# Reading a Binding Surface on MutT

What should a binder do with a tryptophan on the surface it has to cover? On this target, DNA mismatch repair protein MutT from Bacteria, that side chain is the landmark of the site.

The target's sequence: MLDYYPDPSGVTIDDLRVAVSAFVWDDKGRLLLQQRGDNGYWCFPGGGVERGESVTDALCREVWEETGGYTIRPGRLIGVYSDPRNFQLVRYPEGNVVHYVTIVIEAILTGGTPTLCDETRAIDWRLPDELPEPFVPSHRLRLSDALTRRESAFIR

The starting binder's sequence: HLTEQERARERLFAASQALYRLFLAYKKLAREHGGPRGEEYERRLERIRRAMRPAFRLRGEGDEEEDPEVTRQMEEVAERLAELSEELAEALEQ

Structure prediction before any mutation:
């Protein structure tokens, strides 16, 4: 994990990309989670915005692609997370470093049934105070922001 | 007891699920193959992504009130997803 999120001092940033991440709620107040295959850490669904997509297009696509075909209705903007000092730099195995501007959006599940502890799809649904370990630290910060229920979105 | 719009939404979701299974199959093939064959599988994945975009937009709009135009659009998109699924399933068998 640490080598994936380099300190910005002394590192060359090779690329700048836009990403989305989703806080997807079901009708019981649970959040959709994914478990990473590479390191076993839990996180919220998300990924890069592709050419020709709006941010909500990308949000819906990433959730559908990564969670077994769930569909969602995007809603409140939580915030924009861009600060290189706060987990917005990612180092890939090839050595290149990408700076992400991440747009975090709240959504509700509109299609599909929440399936708890789904090992085949590597997903789960948990109450916000019952998140599994280990959990991606930057995603905990974003959740903390979301739970303040602040009217205006965060700029981080 | 479902409304026409609710029935259309169910058909659209079912069509999206059928296409998702093909998306997984082509994603696996794209990982396993390089060169022209891998590029062909990537093109099929891109077709799926483009076809799904209207479906995603419909599920985010008009859900609070019945609208015959939204119902018609859902049915039209569901039919297009089903047609693409048939084509891609046939291509996969080759």
């Amino acid at each position: 994990m640490l080598d994936y999120y380099p300190d910005p001092s002394g590192v060359t940033i090779d690329d700048l990309r836009v990403a989305v991440s989703a806080f997807v709620w079901d009708d019981k107040g649970r959040l959709l989670l994914q478990q990473r295959g590479d390191n076993g850490y839990w996180c919220f669904p998300g990924g890069g915005v592709e050419r020709g997509e709006s941010v909500t297009d990308a949000l819906c696509r990433e959730v559908w692609e990564e969670t077994g075909g769930y569909t969602i209705r995007p809603g409140r903007l939580i915030g924009v997370y861009s600060d290189p000092r706060n987990f917005q730099l990612v180092r890939y195995p090839e050595g290149n470093v990408v700076h992400y501007v991440t747009i975090v959006i709240e959504a509700i599940l509109t299609g599909g049934t929440p399936t708890l502890c789904d090992e085949t799809r590597a997903i789960d649904w948990r109450l916000p105070d019952e998140l599994p370990e280990p959990f991606v630290p930057s995603h905990r910060l974003r959740l903390s922001d979301a739970l303040t229920r602040r009217e205006s979105a965060f700029i981080r | 007891h479902l409304t026409e719009q609710e029935r259309a939404r169910e058909r659209l979701f079912a069509a999206s699920q059928a296409l998702y299974r093909l998306f997984l199959a082509y994603k696996k093939l794209a990982r396993e193959h390089g060169g022209p064959r891998g590029e062909e599988y990537e093109r099929r994945l891109e077709r799926i992504r483009r076809a799904m975009r209207p479906a995603f937009r419909l599920r985010g709009e008009g859900d609070e009130e019945e609208d015959p135009e939204v119902t018609r659009q859902m049915e039209e998109v569901a039919e297009r997803l089903a047609e693409l699924s048939e084509e891609l399933a046939e291509a996969l068998e080759q």

The tryptophan is target Trp64, on a helix that also carries Asp57, Cys60, Arg61, Glu65 and Glu66. Beside it lie a glycine loop, Gly68 and Gly69, and strands bearing Thr71, Arg73 and Thr110. Two binder helices cover this surface. From helix 1, Tyr20 and Phe23 lie against Trp64. From helix 2, Ile48, Met52 and Phe56 do the same, while Arg49 and Arg57 form salt bridges with target Glu65 and Asp57.

Every structure and every binding effect discussed here is computed, not measured. Each candidate is compared with the template, the best design so far.

## 1. Q17E/Y20L

What effect does the replacement Q17E/Y20L, on helix 1, have on the binder's affinity for the target? Affinity is predicted to decrease. Gln17 hydrogen-bonds to the backbone of target Gly69; Glu17 only grazes Thr113 and Thr115. Tyr20 packs on Trp64, Glu65, Gly68 and Gly69 and hydrogen-bonds to the backbone of Glu65 and Gly68. Leu20 keeps most of the packing, but its side chain cannot hydrogen-bond, which may be part of the cost. The template stays.

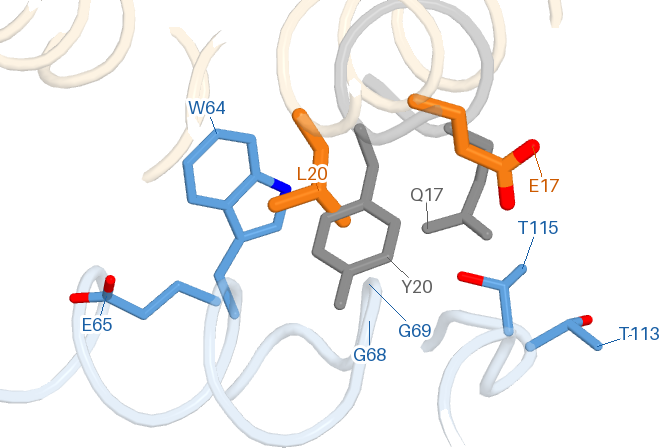
Close-up of Q17E and Y20L, old side chains gray, new ones orange, with target residues including Trp64, Glu65, Gly68 and Gly69 in blue. In every panel, a dashed line is a polar contact in that particular model; the text goes by what most predictions agree on, which may be fewer bonds.

## 2. S16N/M52F/R53E

Might one ask whether S16N/M52F/R53E is bad news for binding? Yes, very bad news, by prediction. Asn16, on helix 1, gains hydrogen bonds to target Trp64 and to the backbone of Gly69, where Ser16 merely brushed Trp64. On helix 2, Phe52 still covers Trp64 and adds Thr71. Arg53 had lightly touched Gly52 and Glu53; Glu53 of the binder now sits near Glu53 of the target, and that like charge probably hurts. The whole pose shifts, and Phe13 loses Thr71 and Gly111. The template is unchanged.

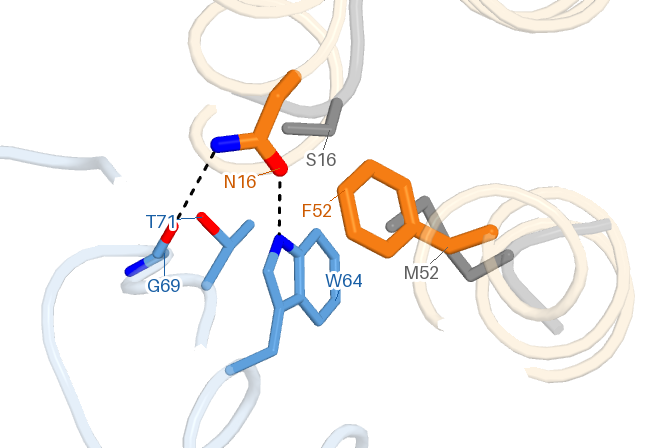
Close-up of S16N and M52F, with target Trp64, Gly69 and Thr71.

## 3. F13Y/R49K/F56M

Would F13Y/R49K/F56M be considered an affinity-maturing change? No, it is predicted to erode affinity. Phe13, on helix 1, packs on target Thr71, Gly111 and Gly112; Tyr13 only skims Thr71, perhaps because its added hydroxyl suits that spot poorly. On helix 2, Lys49 trades the salt bridge with Glu65 for one with Glu50, and Met56 keeps Phe56's contacts with Cys60, Arg61 and Trp64. The template holds.

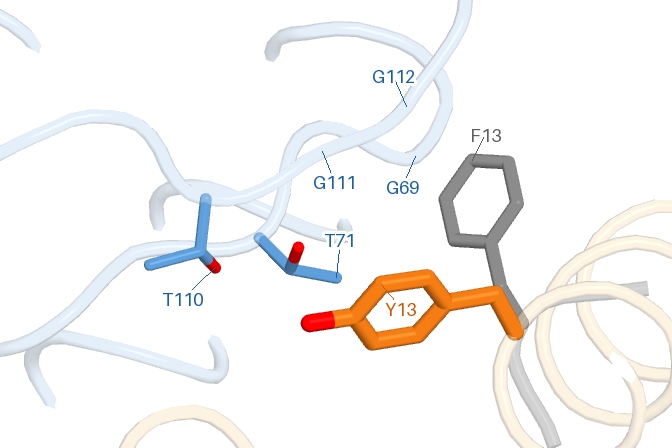
Close-up of F13Y, with target Gly69, Thr71, Thr110, Gly111 and Gly112.

## 4. L19Y/R53F/F56L

How does L19Y/R53F/F56L alter affinity? A large decrease is predicted. Leu19, on helix 1, grazes target Trp64; on helix 2, Arg53 grazes Gly52 and Glu53, and Phe56 packs on Cys60, Arg61 and Trp64. For the candidate, the model finds no placement it can trust, so the new contacts cannot be read and the cause stays open. The template remains.

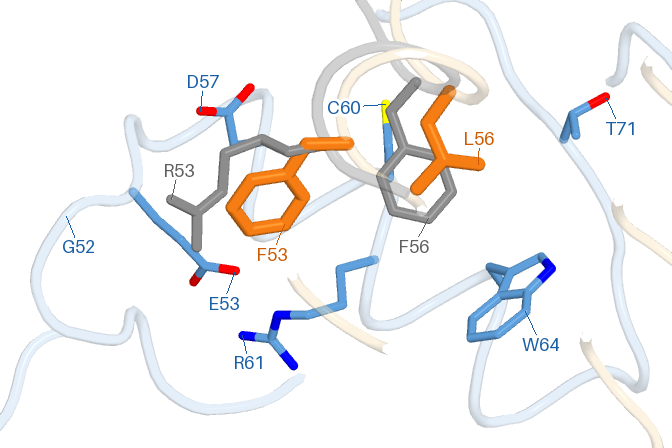
Close-up of R53F and F56L, with target residues including Asp57, Cys60, Arg61 and Trp64.

## 5. L19P/F23Y/R57E

Is L19P/F23Y/R57E, if you don't mind the question, bad news for the binder? Yes, badly so, by prediction. Phe23 packs on target Trp64 and Glu65, and Arg57 holds a salt bridge with Asp57. Once more no reliable pose emerges to show what replaces them. Proline tends to disrupt a helix, and position 19 lies within helix 1, so that is one plausible cause. The template stands.

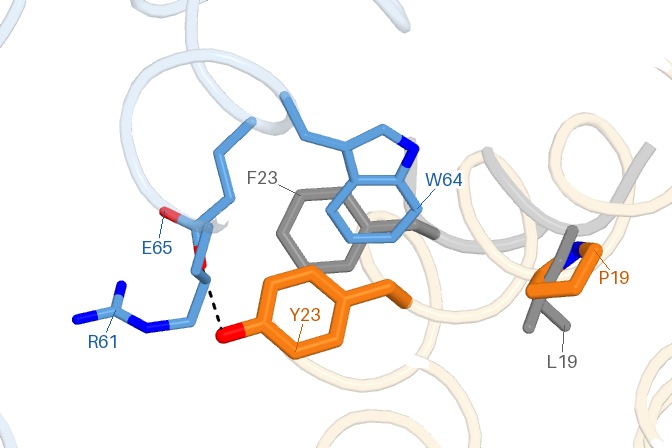
Close-up of L19P and F23Y, with target Arg61, Trp64 and Glu65.

## 6. S16F/M52S/R53H

Does S16F/M52S/R53H count as affinity maturation? No, it is expected to erode affinity severely. Met52 packs on target Trp64, while Ser16 and Arg53 make only light contact, with Trp64 and with Gly52 and Glu53. The candidate's pose is too uncertain to interpret. Small, polar Ser52 would probably cover a tryptophan less well than methionine, but the other replacements may matter too. The template is kept.

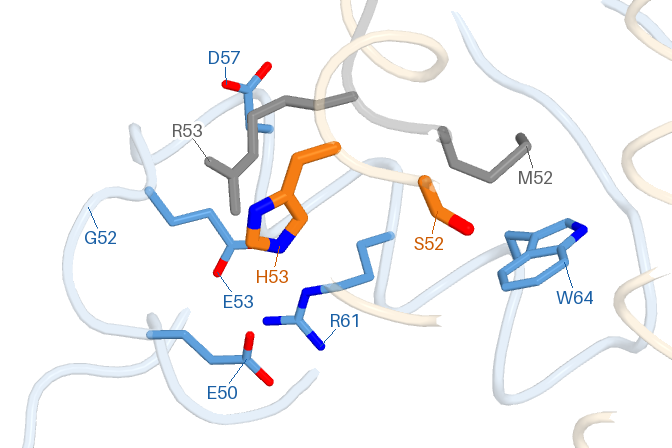
Close-up of M52S and R53H, with target residues including Glu50, Glu53, Asp57 and Trp64.

## 7. Q17D/K27Y/F56W

What does Q17D/K27Y/F56W do to affinity? It is predicted to fall steeply. Trp56 packs on the same target residues as Phe56: Cys60, Arg61 and Trp64. On helix 1, Tyr27 finds Glu119, where Lys27 had no steady partner. But Asp17 loses Gln17's hydrogen bond to the backbone of Gly69 and only grazes Thr113. That loss may contribute, though the contacts don't fully explain so large a drop. The template is untouched.

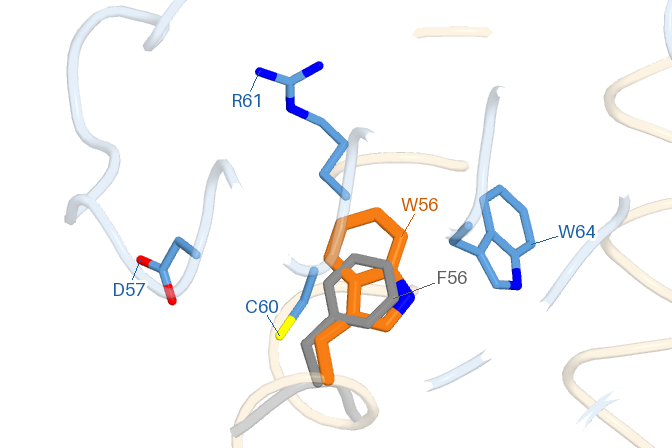
Close-up of F56W, with target Asp57, Cys60, Arg61 and Trp64.

## 8. Y20F/R53M/F56L

Should Y20F/R53M/F56L worry us? Yes, the prediction is very bad news. Phe20 still packs on target Trp64, Glu65 and Gly68, but without tyrosine's hydroxyl it loses the hydrogen bonds to the loop's backbone, a likely cost. Met53 packs on Asp57, and Leu56 keeps Cys60 and Trp64 but releases Arg61. New salt bridges, from Lys27 to Glu119 and Arg31 to Asp118, evidently do not compensate. The template remains in place.

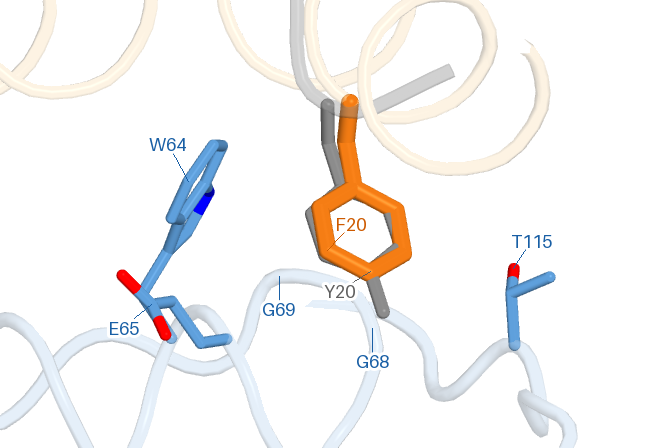
Close-up of Y20F, with target Trp64, Glu65, Gly68, Gly69 and Thr115.

## 9. S16T/F56L

Would S16T/F56L be an affinity-maturing change? Yes, it is predicted to mature affinity. Thr16 still touches target Trp64 only lightly, now with Thr71 as well. Leu56 packs on Cys60 and Trp64, without Phe56's contact with Arg61. Elsewhere, Arg53 gains a hydrogen bond to the backbone of Gly52, and the backbone of Arg59 gains one to Thr110. Since Leu56 also appears in losing candidates, neither replacement can claim the credit alone. Both are carried forward in the new template.

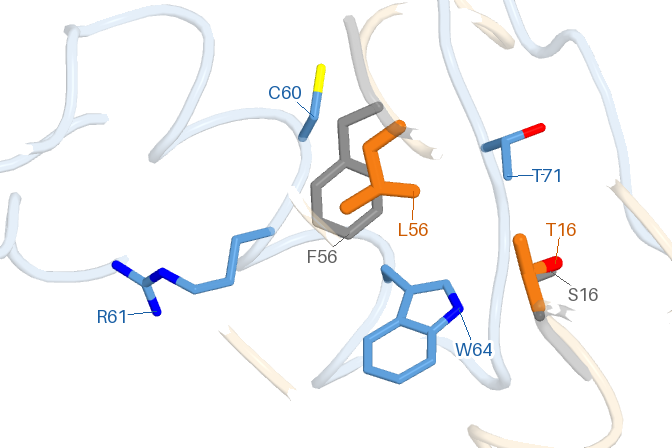
Close-up of S16T and F56L, with target Cys60, Arg61, Trp64 and Thr71.

## 10. L19Y/Y20M/R49Y

On this new template, how does L19Y/Y20M/R49Y affect affinity? A sharp decrease is predicted. Tyr19 finds no steady partner. Met20 packs on target Trp64 and Gly68 but loses Tyr20's backbone hydrogen bonds. Tyr49 still reaches Arg61 and hydrogen-bonds to Glu65, yet being uncharged it cannot keep Arg49's salt bridge, a probable cost. The template does not change.

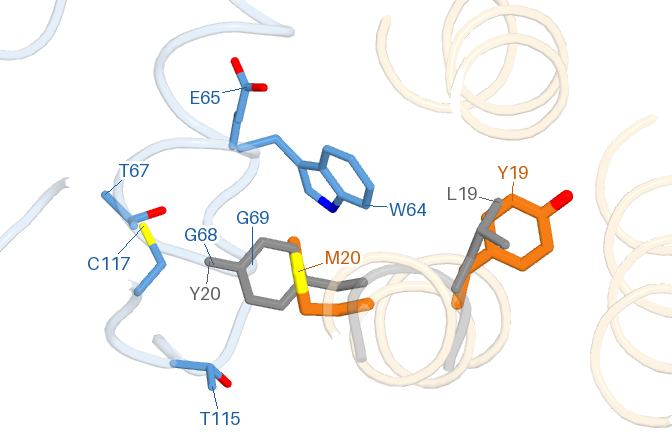
Close-up of L19Y and Y20M, with target residues including Trp64, Glu65, Gly68 and Gly69.

## 11. Y20H/L24I/M52V

May one ask whether Y20H/L24I/M52V is bad news? Neither good nor bad: predicted binding is about the same. His20 hydrogen-bonds to the backbone of target Trp64, Glu65 and Gly69 and still packs on Trp64 and both loop glycines. Like tyrosine, histidine is aromatic and polar, which may be why the swap is tolerated. Ile24 only brushes Glu65, where Leu24 had no steady contact, and Val52 covers Trp64 as Met52 did. With no gain, the template stays as it was.

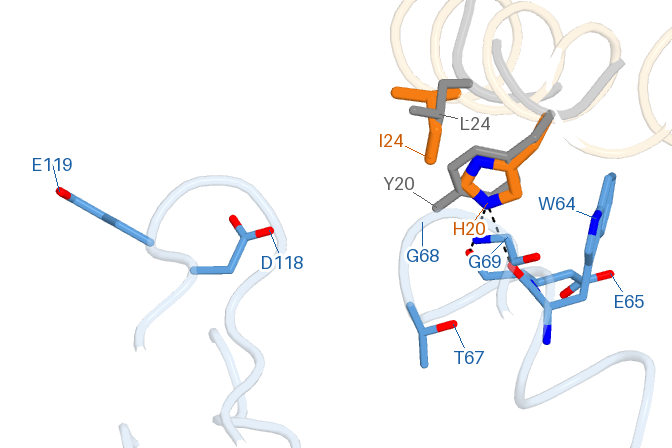
Close-up of Y20H and L24I, with target residues including Trp64, Glu65, Gly68 and Gly69.

## 12. T16N/Y20I/R53K

Can T16N/Y20I/R53K be called affinity-maturing? No, it is predicted to erode affinity. Asn16 gains hydrogen bonds to target Trp64 and the backbone of Gly69. Ile20 packs on Trp64, Gly68 and Gly69, but its side chain cannot hydrogen-bond, which probably costs something. Lys53 keeps Arg53's contact with Asp57 and loses its hydrogen bond to the backbone of Gly52. Phe13 also lets go of Thr71 and Gly111. The template survives.

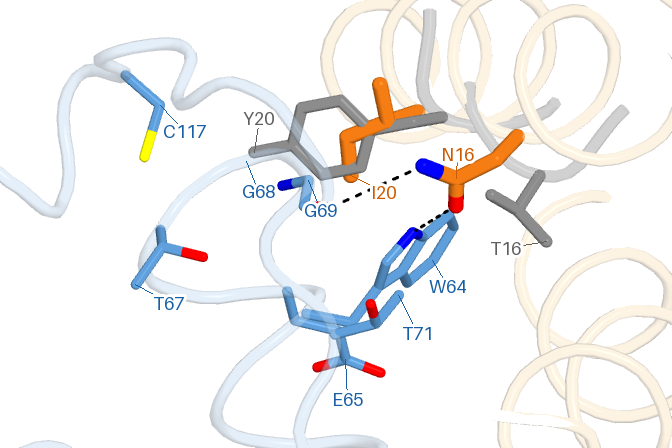
Close-up of T16N and Y20I, with target residues including Trp64, Glu65, Gly68, Gly69 and Thr71.

## 13. L56F/R57L

What happens to affinity with L56F/R57L, both on helix 2? It is predicted to drop sharply. Phe56 regains target Arg61 alongside Cys60 and Trp64. Leu57, however, merely grazes Asp57, where Arg57 formed a salt bridge; losing that charge pairing is a likely cause. Nearby, Arg59 stops packing on Thr71, and the backbone of Gly60 loses its hydrogen bond to Arg73. The template is retained.

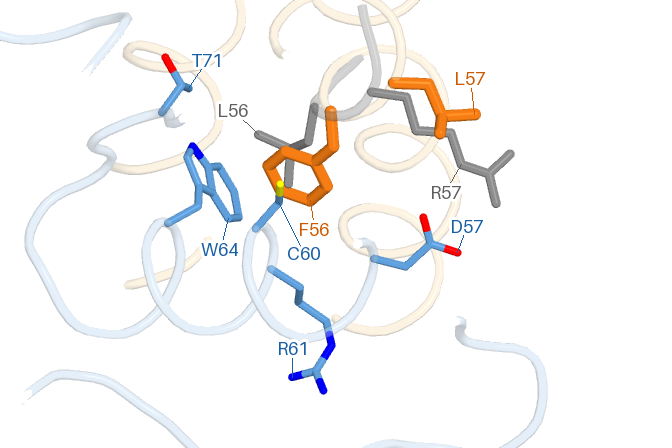
Close-up of L56F and R57L, with target Asp57, Cys60, Arg61, Trp64 and Thr71.

## 14. Y20L/L24I/E61R

And is Y20L/L24I/E61R bad news? Yes, strongly so, by prediction. Leu20 keeps target Trp64 and Gly68 but loses tyrosine's hydrogen bonds to the backbone, again a plausible cost. Ile24 now packs on Thr115. Arg61, in the loop after helix 2, only skims Arg73, as Glu61 did. Phe13 loses Thr71 and Gly111, and Gln17 its hydrogen bond to the backbone of Gly69. The template is still the one to beat.

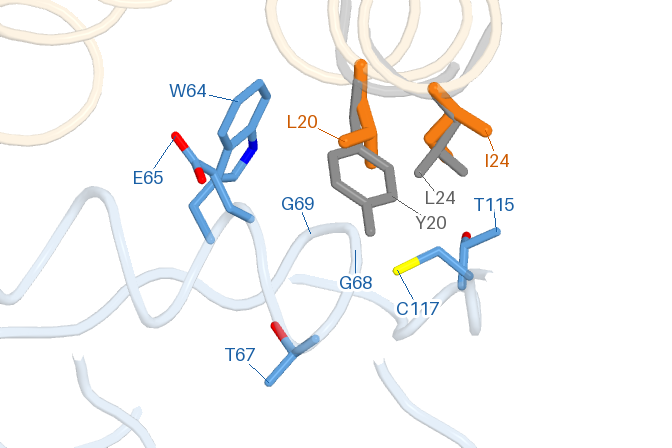
Close-up of Y20L and L24I, with target residues including Trp64, Glu65, Gly68, Gly69 and Thr115.

## 15. K27I/I48R/L56I

Does K27I/I48R/L56I mature affinity? No, a severe erosion is predicted. Lys27 had no steady target contact, Ile48 packs on target Trp64, and Leu56 packs on Cys60 and Trp64. The candidate yields no dependable pose, so its contacts stay unknown. Putting a charged arginine where greasy Ile48 met Trp64 may be one problem. The template carries on.

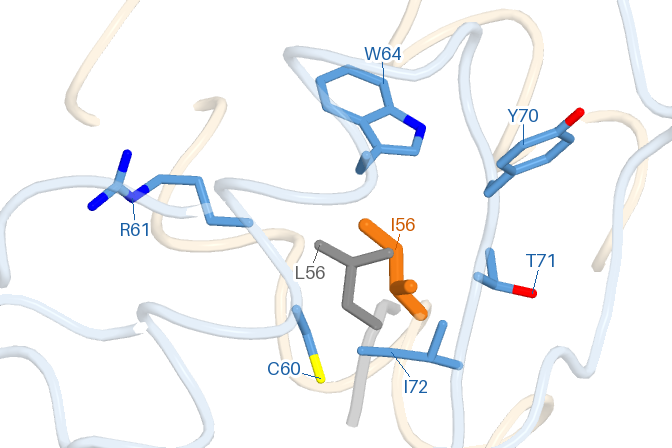
Close-up of L56I, the variant laid onto the earlier design's pose, with target residues including Cys60, Arg61, Trp64 and Thr71.

## 16. L24Q/R59L/G62L

What is the effect of L24Q/R59L/G62L on affinity? An increase is predicted. Gln24 hydrogen-bonds to the backbone of target Glu65, where Leu24 had no steady contact. Leu59 gives up Arg59's side-chain hydrogen bonds to Thr71 and the backbone of Thr110, but still packs on Thr71, and its own backbone keeps the bond to Thr110. In the loop, Leu62 packs on Arg73, which Gly62 only grazed; its larger side chain plausibly helps. Salt bridges also appear from Lys27 to Glu66 and Glu61 to Arg73. The three replacements arrive together, so the credit is shared, and all are carried forward.

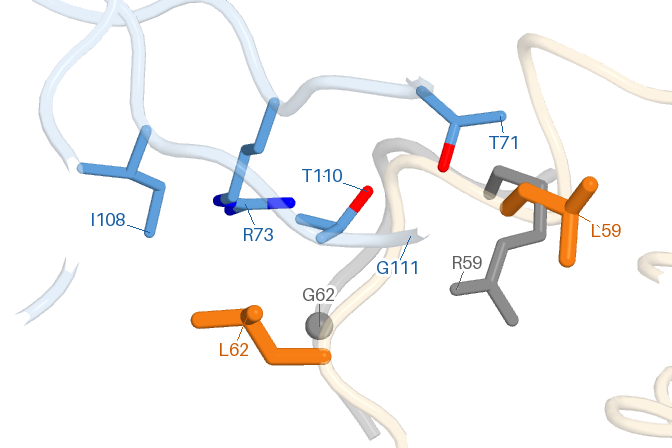
Close-up of R59L and G62L, with target Thr71, Arg73, Ile108, Thr110 and Gly111.

## What this target wants from a binder

The last template is the best design overall, predicted to bind far better than the start: HLTEQERARERLFAATQALYRLFQAYKKLAREHGGPRGEEYERRLERIRRAMRPALRLLGELDEEEDPEVTRQMEEVAERLAELSEELAEALEQ

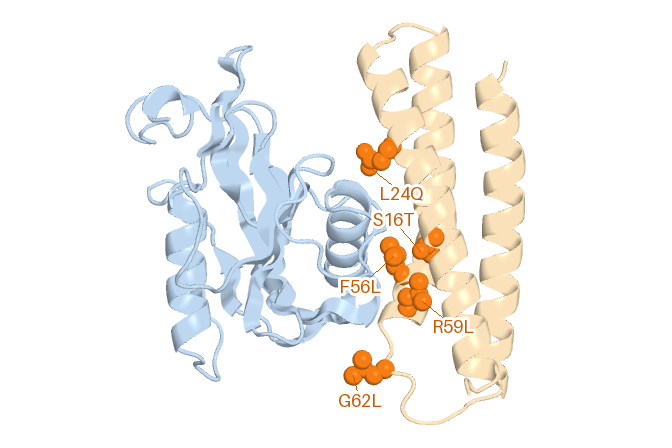
The whole final complex, target pale blue and binder pale orange, with the side chains that differ from the start as orange spheres.

What, then, do the predictions favor? Around target Trp64, they favor greasy cover from binder positions 23, 48, 52 and 56. Position 52 tolerates valine in a candidate that holds level, while serine and phenylalanine appear only in losing ones. Leucine at 56 belongs to the best design, yet it also fails in other combinations, so its value depends on its company.

Beside the glycine loop, position 20 wants an aromatic side chain that can also hydrogen-bond. Tyrosine serves, and histidine holds level; leucine, phenylalanine, methionine and isoleucine all lose, though always alongside other replacements. Glutamine suits 17 better than either acid tried, and phenylalanine suits 13 better than tyrosine, with the same caution.

Facing the target's acids, arginine is favored at 49, 53 and 57. Every substitute tried there sits in a losing candidate, so avoid removing those positive charges, and above all reversing them. Near Thr71 and Arg73, the best design has leucine at 59 and 62 and glutamate at 61, with glutamine at 24 reaching Glu65's backbone. Leu59, Leu62 and Gln24 were only tested together, so their separate worth remains an open question.